Side-chain changes in a nanobody designed against a PemK/MazF family toxin

The target was a type II toxin-antitoxin system PemK/MazF family toxin from Eubacteriales.

Target sequence: MQNELKVNQIKRGQIINVNFGECKGSVQSGVRPAVIIQNNTGNKFSPTTIVVPLTTKTKKKMPTHYKLQMDKYGFLLKDSVVLGEQIITISKNQIIDIVGEVDVIDEREIFRKVAKSIGITLPAV

Starting nanobody, numbered sequentially: QLQLVESGGGLVQAGGSMRLSCAASRNIARDAVGWHRQAPGKQRELVAKILGSETGYADSVKGRFTISRDNTKNTVYLQMNSLKVEDTAVYYCAAWIRRKIIQYWGQGTQVTVSS

All structures and outcomes below were predicted by computation, and none was measured.

(1) Lys49→His + Arg99→Lys altered two binder loops. Lys49 in CDR2 had hydrogen-bonded to the target backbone at Met70, Tyr73 and Leu76, while Arg99 in CDR3 had rested on target Gly100. Computed binding fell sharply, and the nanobody could not be placed reliably. Histidine probably lacked the reach to replace lysine's bonds, although the two changes were not separated.

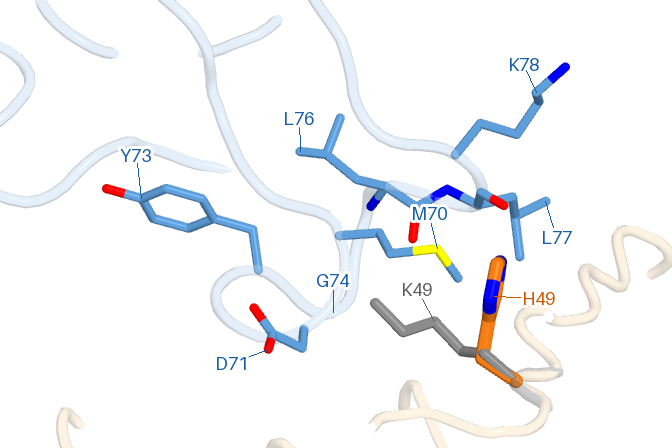
Lys49→His overlaid on the parent's pose near target Met70, Tyr73 and Leu76, with the old side chain gray, the new one orange and target residues blue. In every panel, a dashed line is a polar contact in that particular model; only those that persist from model to model count as bonds in the text.

(2) Arg99→Tyr + Lys100→Arg replaced adjacent CDR3 residues, of which only Arg99 had a steady contact, with target Gly100. Predicted binding was essentially unchanged, and the parent was retained. Tyr99 lay against target Ile98 and Val99, Arg100 grazed target Glu101, and framework Leu46 lost contact with target Asp71. These gains and losses may have cancelled out.

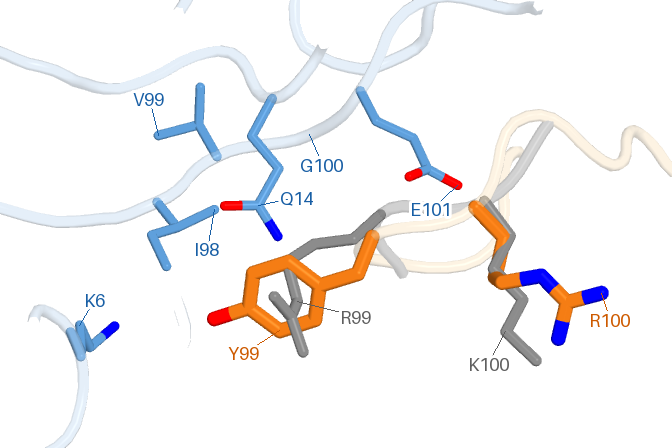
Arg99→Tyr + Lys100→Arg beside target Ile98, Val99, Gly100 and Glu101.

(3) Trp96→Leu changed a CDR3 residue that had covered target Asp71, Tyr73 and Gly74 and hydrogen-bonded to the backbone of Lys72. The design was far less likely to bind, by the model, and gave no dependable complex. Leucine has neither tryptophan's broad ring nor its hydrogen-bond donor, and either loss could have mattered.

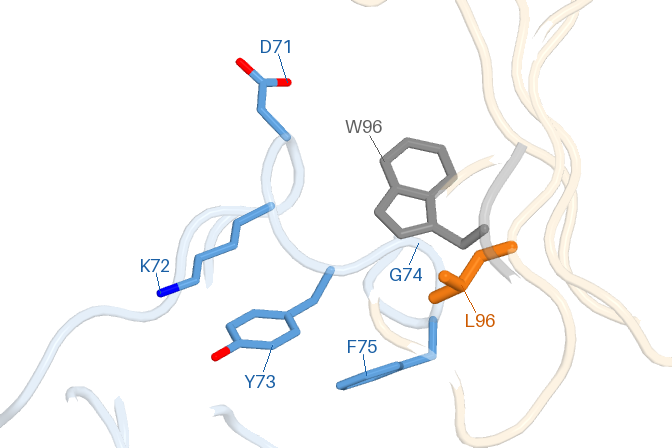
Trp96→Leu against the target loop from Asp71 to Phe75.

(4) Arg98→Tyr replaced a CDR3 residue with no consistent target contact. The modelled interface improved, and this design became the parent. Tyr98 only brushed target Ile98, while binder Ile101 gained contact with target Glu101 and binder Arg99 left target Gly100. The benefit may have been indirect, through a repositioned CDR3 or less positive charge near target Lys6.

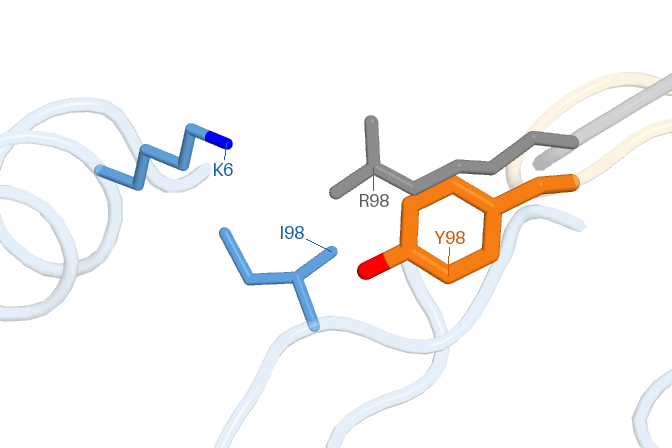
Arg98→Tyr with target Lys6 and Ile98.

(5) Leu51→Ala shortened a CDR2 side chain that had sat against target Phe75 and Leu77. This was predicted to weaken binding greatly, and no convincing arrangement of the two proteins emerged. Alanine was probably too small to cover this hydrophobic patch.

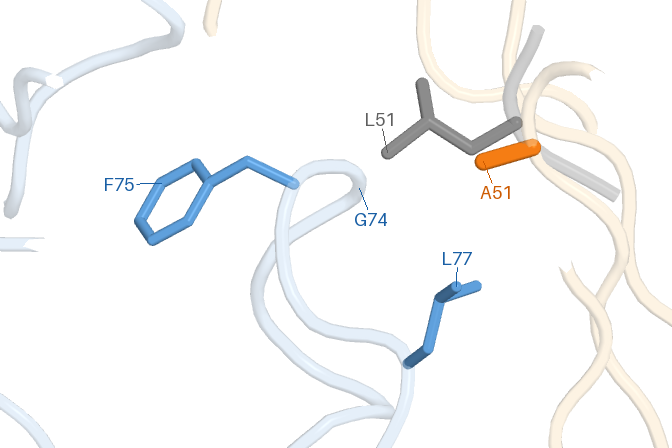
Leu51→Ala near target Gly74, Phe75 and Leu77.

(6) Lys49→Met + Leu51→Ile changed both the CDR2 lysine bonded to the target backbone and the leucine lying on target Phe75 and Leu77. The modelled interface deteriorated severely, leaving no trustworthy contacts to examine. Methionine approaches lysine in length but cannot donate side-chain hydrogen bonds. That was a plausible cause, though isoleucine's different branching could also have contributed.

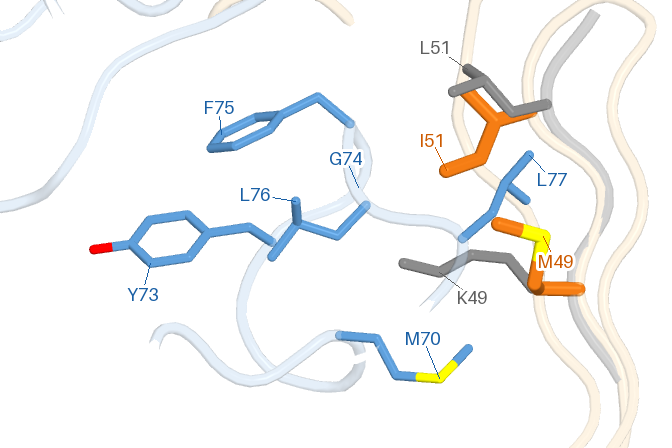
Lys49→Met + Leu51→Ile overlaid on the parent's pose, with target Met70 and Tyr73 to Leu77.

(7) Arg99→Trp + Gln103→Asn altered CDR3. In this parent, Arg99 hydrogen-bonded to the backbone of target Ile98 and lay near the like-charged target Lys6, while Gln103 just reached target Asp71. Computed binding dropped steeply, and the nanobody's position became uncertain. Tryptophan's bulk or asparagine's shorter reach might have been responsible, but neither change was tested alone.

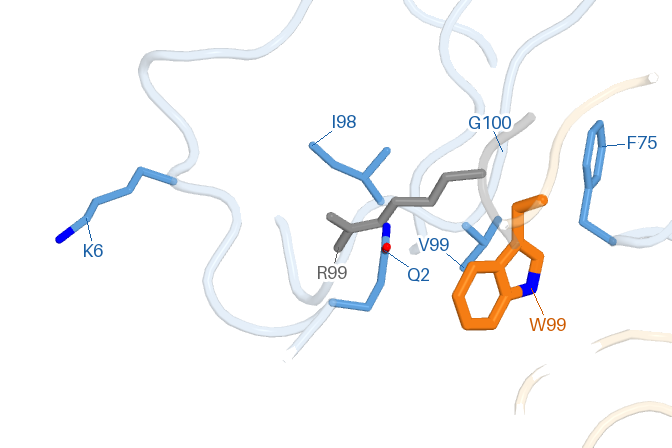
Arg99→Trp near target Lys6, Ile98, Val99 and Gly100.

(8) Glu54→Phe put an aromatic ring in place of a CDR2 glutamate that had leaned on target Leu77. By the model, binding became much less likely, with no well-defined complex. The contacts did not explain this, since phenylalanine ordinarily suits a leucine neighbour. The ring may have been too bulky for the site.

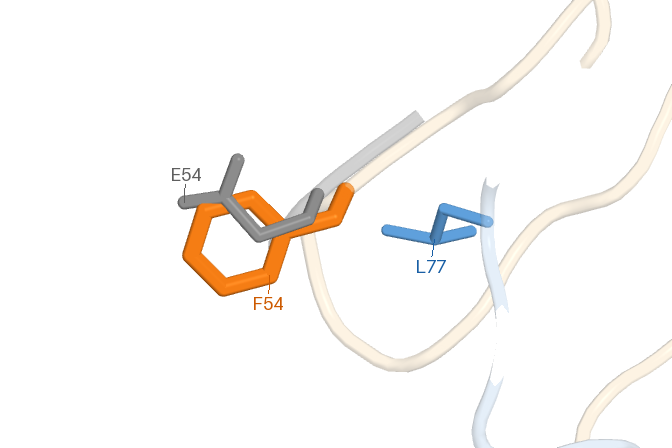
Glu54→Phe beside target Leu77.

(9) Lys49→Asp + Ile101→Trp reversed the charge of the backbone-bonding CDR2 lysine and enlarged a CDR3 residue that had touched target Glu101 and Asp103. The pair was predicted to weaken binding severely, and no reliable placement was found. A short, acidic side chain would be a poor partner for backbone carbonyl oxygens, although an effect of the tryptophan could not be excluded.

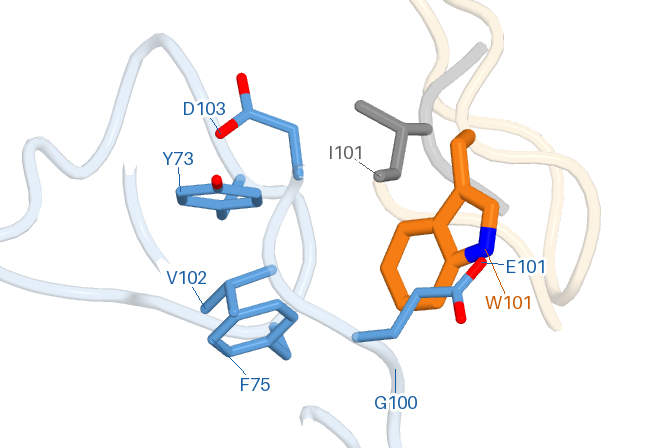
Ile101→Trp overlaid on the parent's pose near target Tyr73, Glu101 and Asp103.

(10) Trp96→Val replaced the CDR3 ring that, in this parent, lay across target Asp71, Tyr73 and Gly74 and bonded to the Asp71 backbone. Computed binding went far down, and the model did not settle on a complex. Like leucine, valine apparently could not stand in for the ring through hydrophobicity alone.

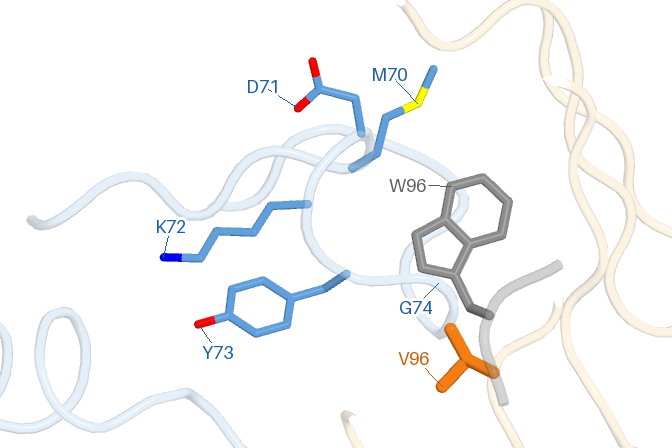
Trp96→Val against target residues Met70 to Gly74.

(11) Arg99→Tyr, this time alone, removed the CDR3 arginine that bonded to the backbone of target Ile98 near Lys6. The modelled interface deteriorated. Tyr99 contacted target Leu5, Ile98 and Gly100 and hydrogen-bonded to Gln14, so the contacts offered no clear explanation. The same change had been part of the neutral design 2, suggesting that its effect depended on binder residues 98 and 100, which differed there.

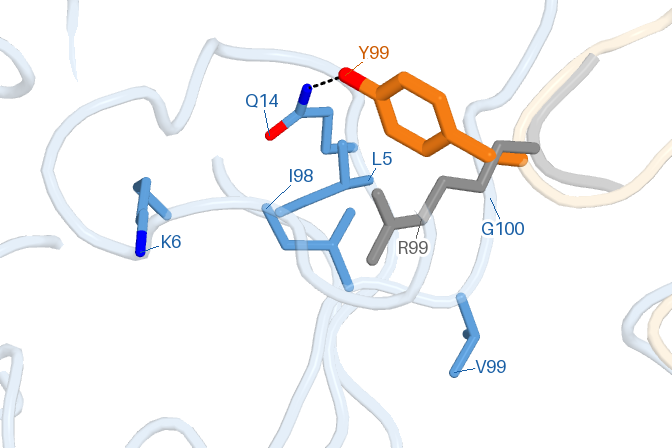
Arg99→Tyr among target Leu5, Gln14, Ile98 and Gly100.

(12) Gly56→Ala added a methyl group to a CDR2 residue in marginal contact with target Leu77. Computed binding went up, and the change was carried forward. Ala56 now rested on Leu77, and binder Lys49 gained contact with target Gly74, including a backbone hydrogen bond. The methyl probably filled a small gap and may have stiffened the loop.

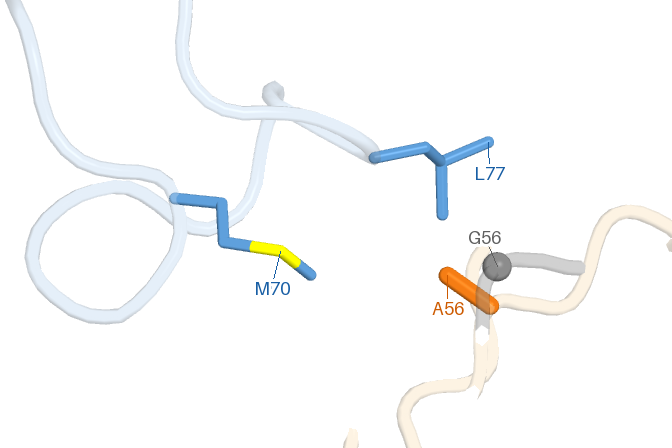
Gly56→Ala with target Met70 and Leu77.

(13) Ile101→Pro placed a cyclic residue in CDR3 where isoleucine had met target Glu101 and Asp103. The design was about as likely to bind as its parent, by the model, and was not adopted. Pro101 kept both contacts and added target Val102, suggesting that another compact, nonpolar residue could serve here.

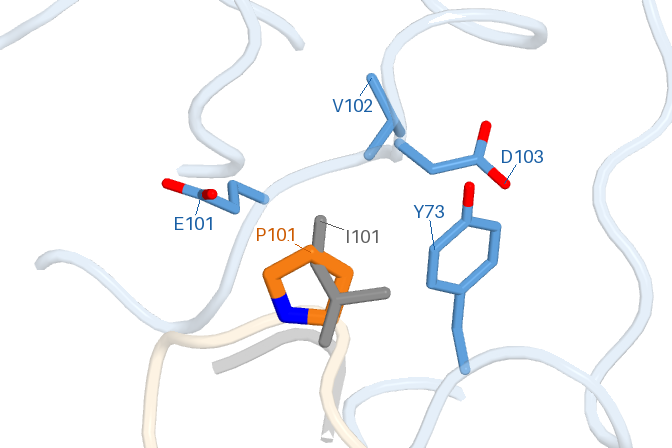
Ile101→Pro near target Tyr73, Glu101, Val102 and Asp103.

(14) Ile101→Val + Gln103→Lys trimmed the same isoleucine and put a positive charge where binder Gln103 had skimmed target Asp71. The pair was predicted to strengthen binding and became the new parent. Val101 contacted target Tyr73, Glu101, Val102 and Asp103, while Lys103 formed a salt bridge with target Asp71 and a hydrogen bond to its backbone. Framework His36 also bonded to Asp71, although binder Leu46 lost contact with it and Lys49 lost its bond to target Gly74. Charge pairing was a plausible source of the gain, but could not be separated from the valine's fit.

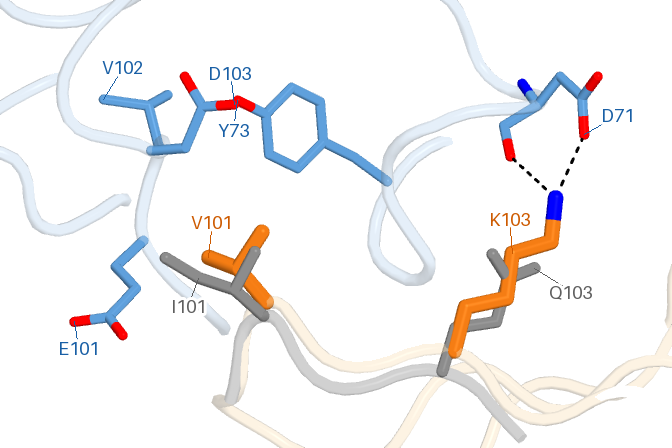
Ile101→Val + Gln103→Lys with target Asp71, Tyr73 and Glu101 to Asp103.

(15) Trp96→Met substituted a flexible chain for the CDR3 ring, which covered target Asp71, Tyr73 and Gly74 and bonded to the Asp71 and Lys72 backbone. The modelled interface deteriorated greatly. Met96 touched only Gly74, and binder His36, Lys49 and Val101 lost interactions with target Asp71, Met70 and Asp103, respectively. The tryptophan thus appeared to support the surrounding interface as well.

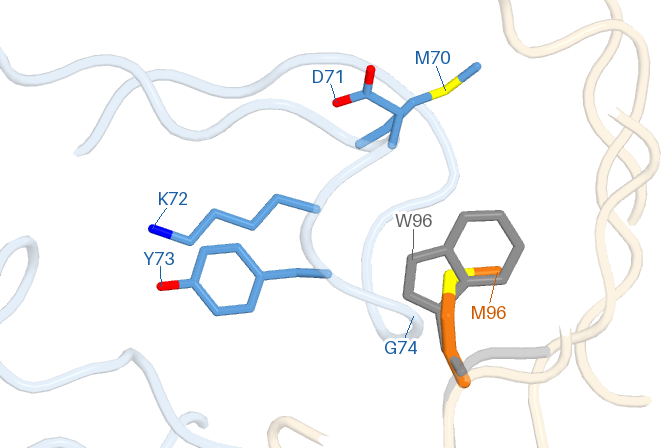
Trp96→Met against target residues Met70 to Gly74.

(16) Arg99→Leu removed the charge from a CDR3 residue that lay against target Ile98 and bonded to its backbone. Computed binding held level, and the parent was kept. Leu99 contacted target Val99 instead, so the arginine's hydrogen bond seemed dispensable.

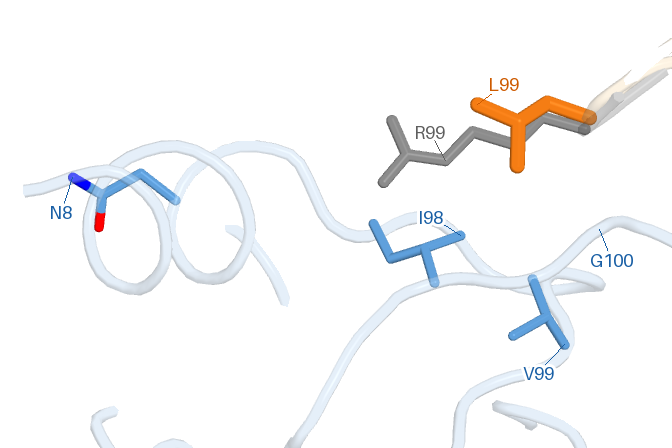
Arg99→Leu beside target Ile98, Val99 and Gly100.

(17) Val101→Glu introduced an acid into CDR3 where valine had nestled against target Tyr73, Glu101, Val102 and Asp103. The change was predicted to weaken binding. The glutamate touched target Tyr73 and Phe75 and bonded to the Gly74 backbone, but no longer met the other residues. Repulsion from target Glu101 and Asp103 may have turned it away.

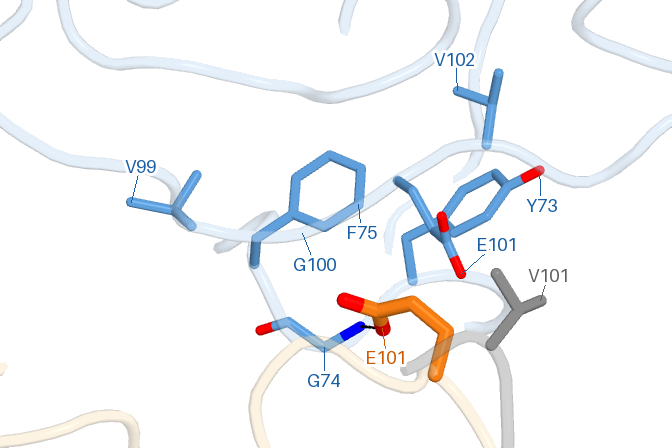
Binder Val101→Glu near target Tyr73, Gly74, Phe75 and Glu101.

Design 14 ranked highest overall, carrying Gly56→Ala + Arg98→Tyr + Ile101→Val + Gln103→Lys. By the model, it was far more likely to bind than the starting nanobody, although its interface was predicted with only moderate confidence.

Final sequence: QLQLVESGGGLVQAGGSMRLSCAASRNIARDAVGWHRQAPGKQRELVAKILGSETAYADSVKGRFTISRDNTKNTVYLQMNSLKVEDTAVYYCAAWIYRKVIKYWGQGTQVTVSS

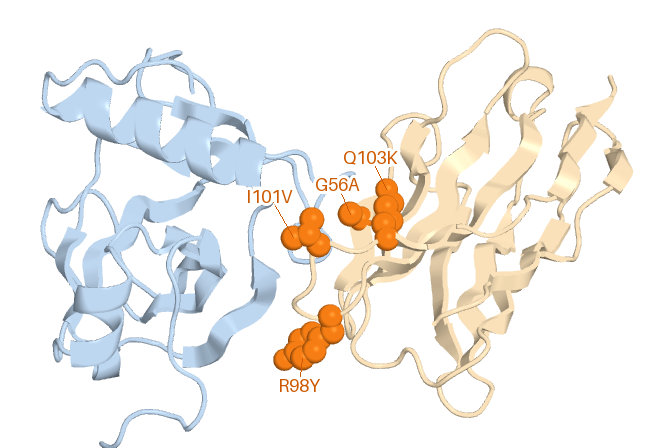
The final complex, with the target pale blue, the binder pale orange and side chains that differ from the start as orange spheres.

Taken together, the predictions favored a binder that engaged both the backbone and the side chains of the target loop from Met70 to Leu77. Binder position 96 called for tryptophan's broad, hydrogen-bonding ring, which leucine, valine and methionine could not replace. Position 49 appeared to need lysine's long reach and hydrogen-bond donors, though it was only ever changed alongside another residue. The hydrophobic patch at target Phe75 and Leu77 was best served by binder Leu51 and Ala56, with Glu54 retained. Alanine at 51 and phenylalanine at 54 were strongly disfavored.

Around this core, the model preferred a compact, nonpolar residue at binder position 101 together with Lys103, which joined His36 in bonding to target Asp71. It also preferred tyrosine to arginine at binder position 98, despite little direct contact. Binder position 99 accepted arginine or leucine, while designs with an aromatic residue there were neutral at best. Glutamate at binder position 101, beside the target's acidic Glu101 and Asp103, was a choice the predictions argued against.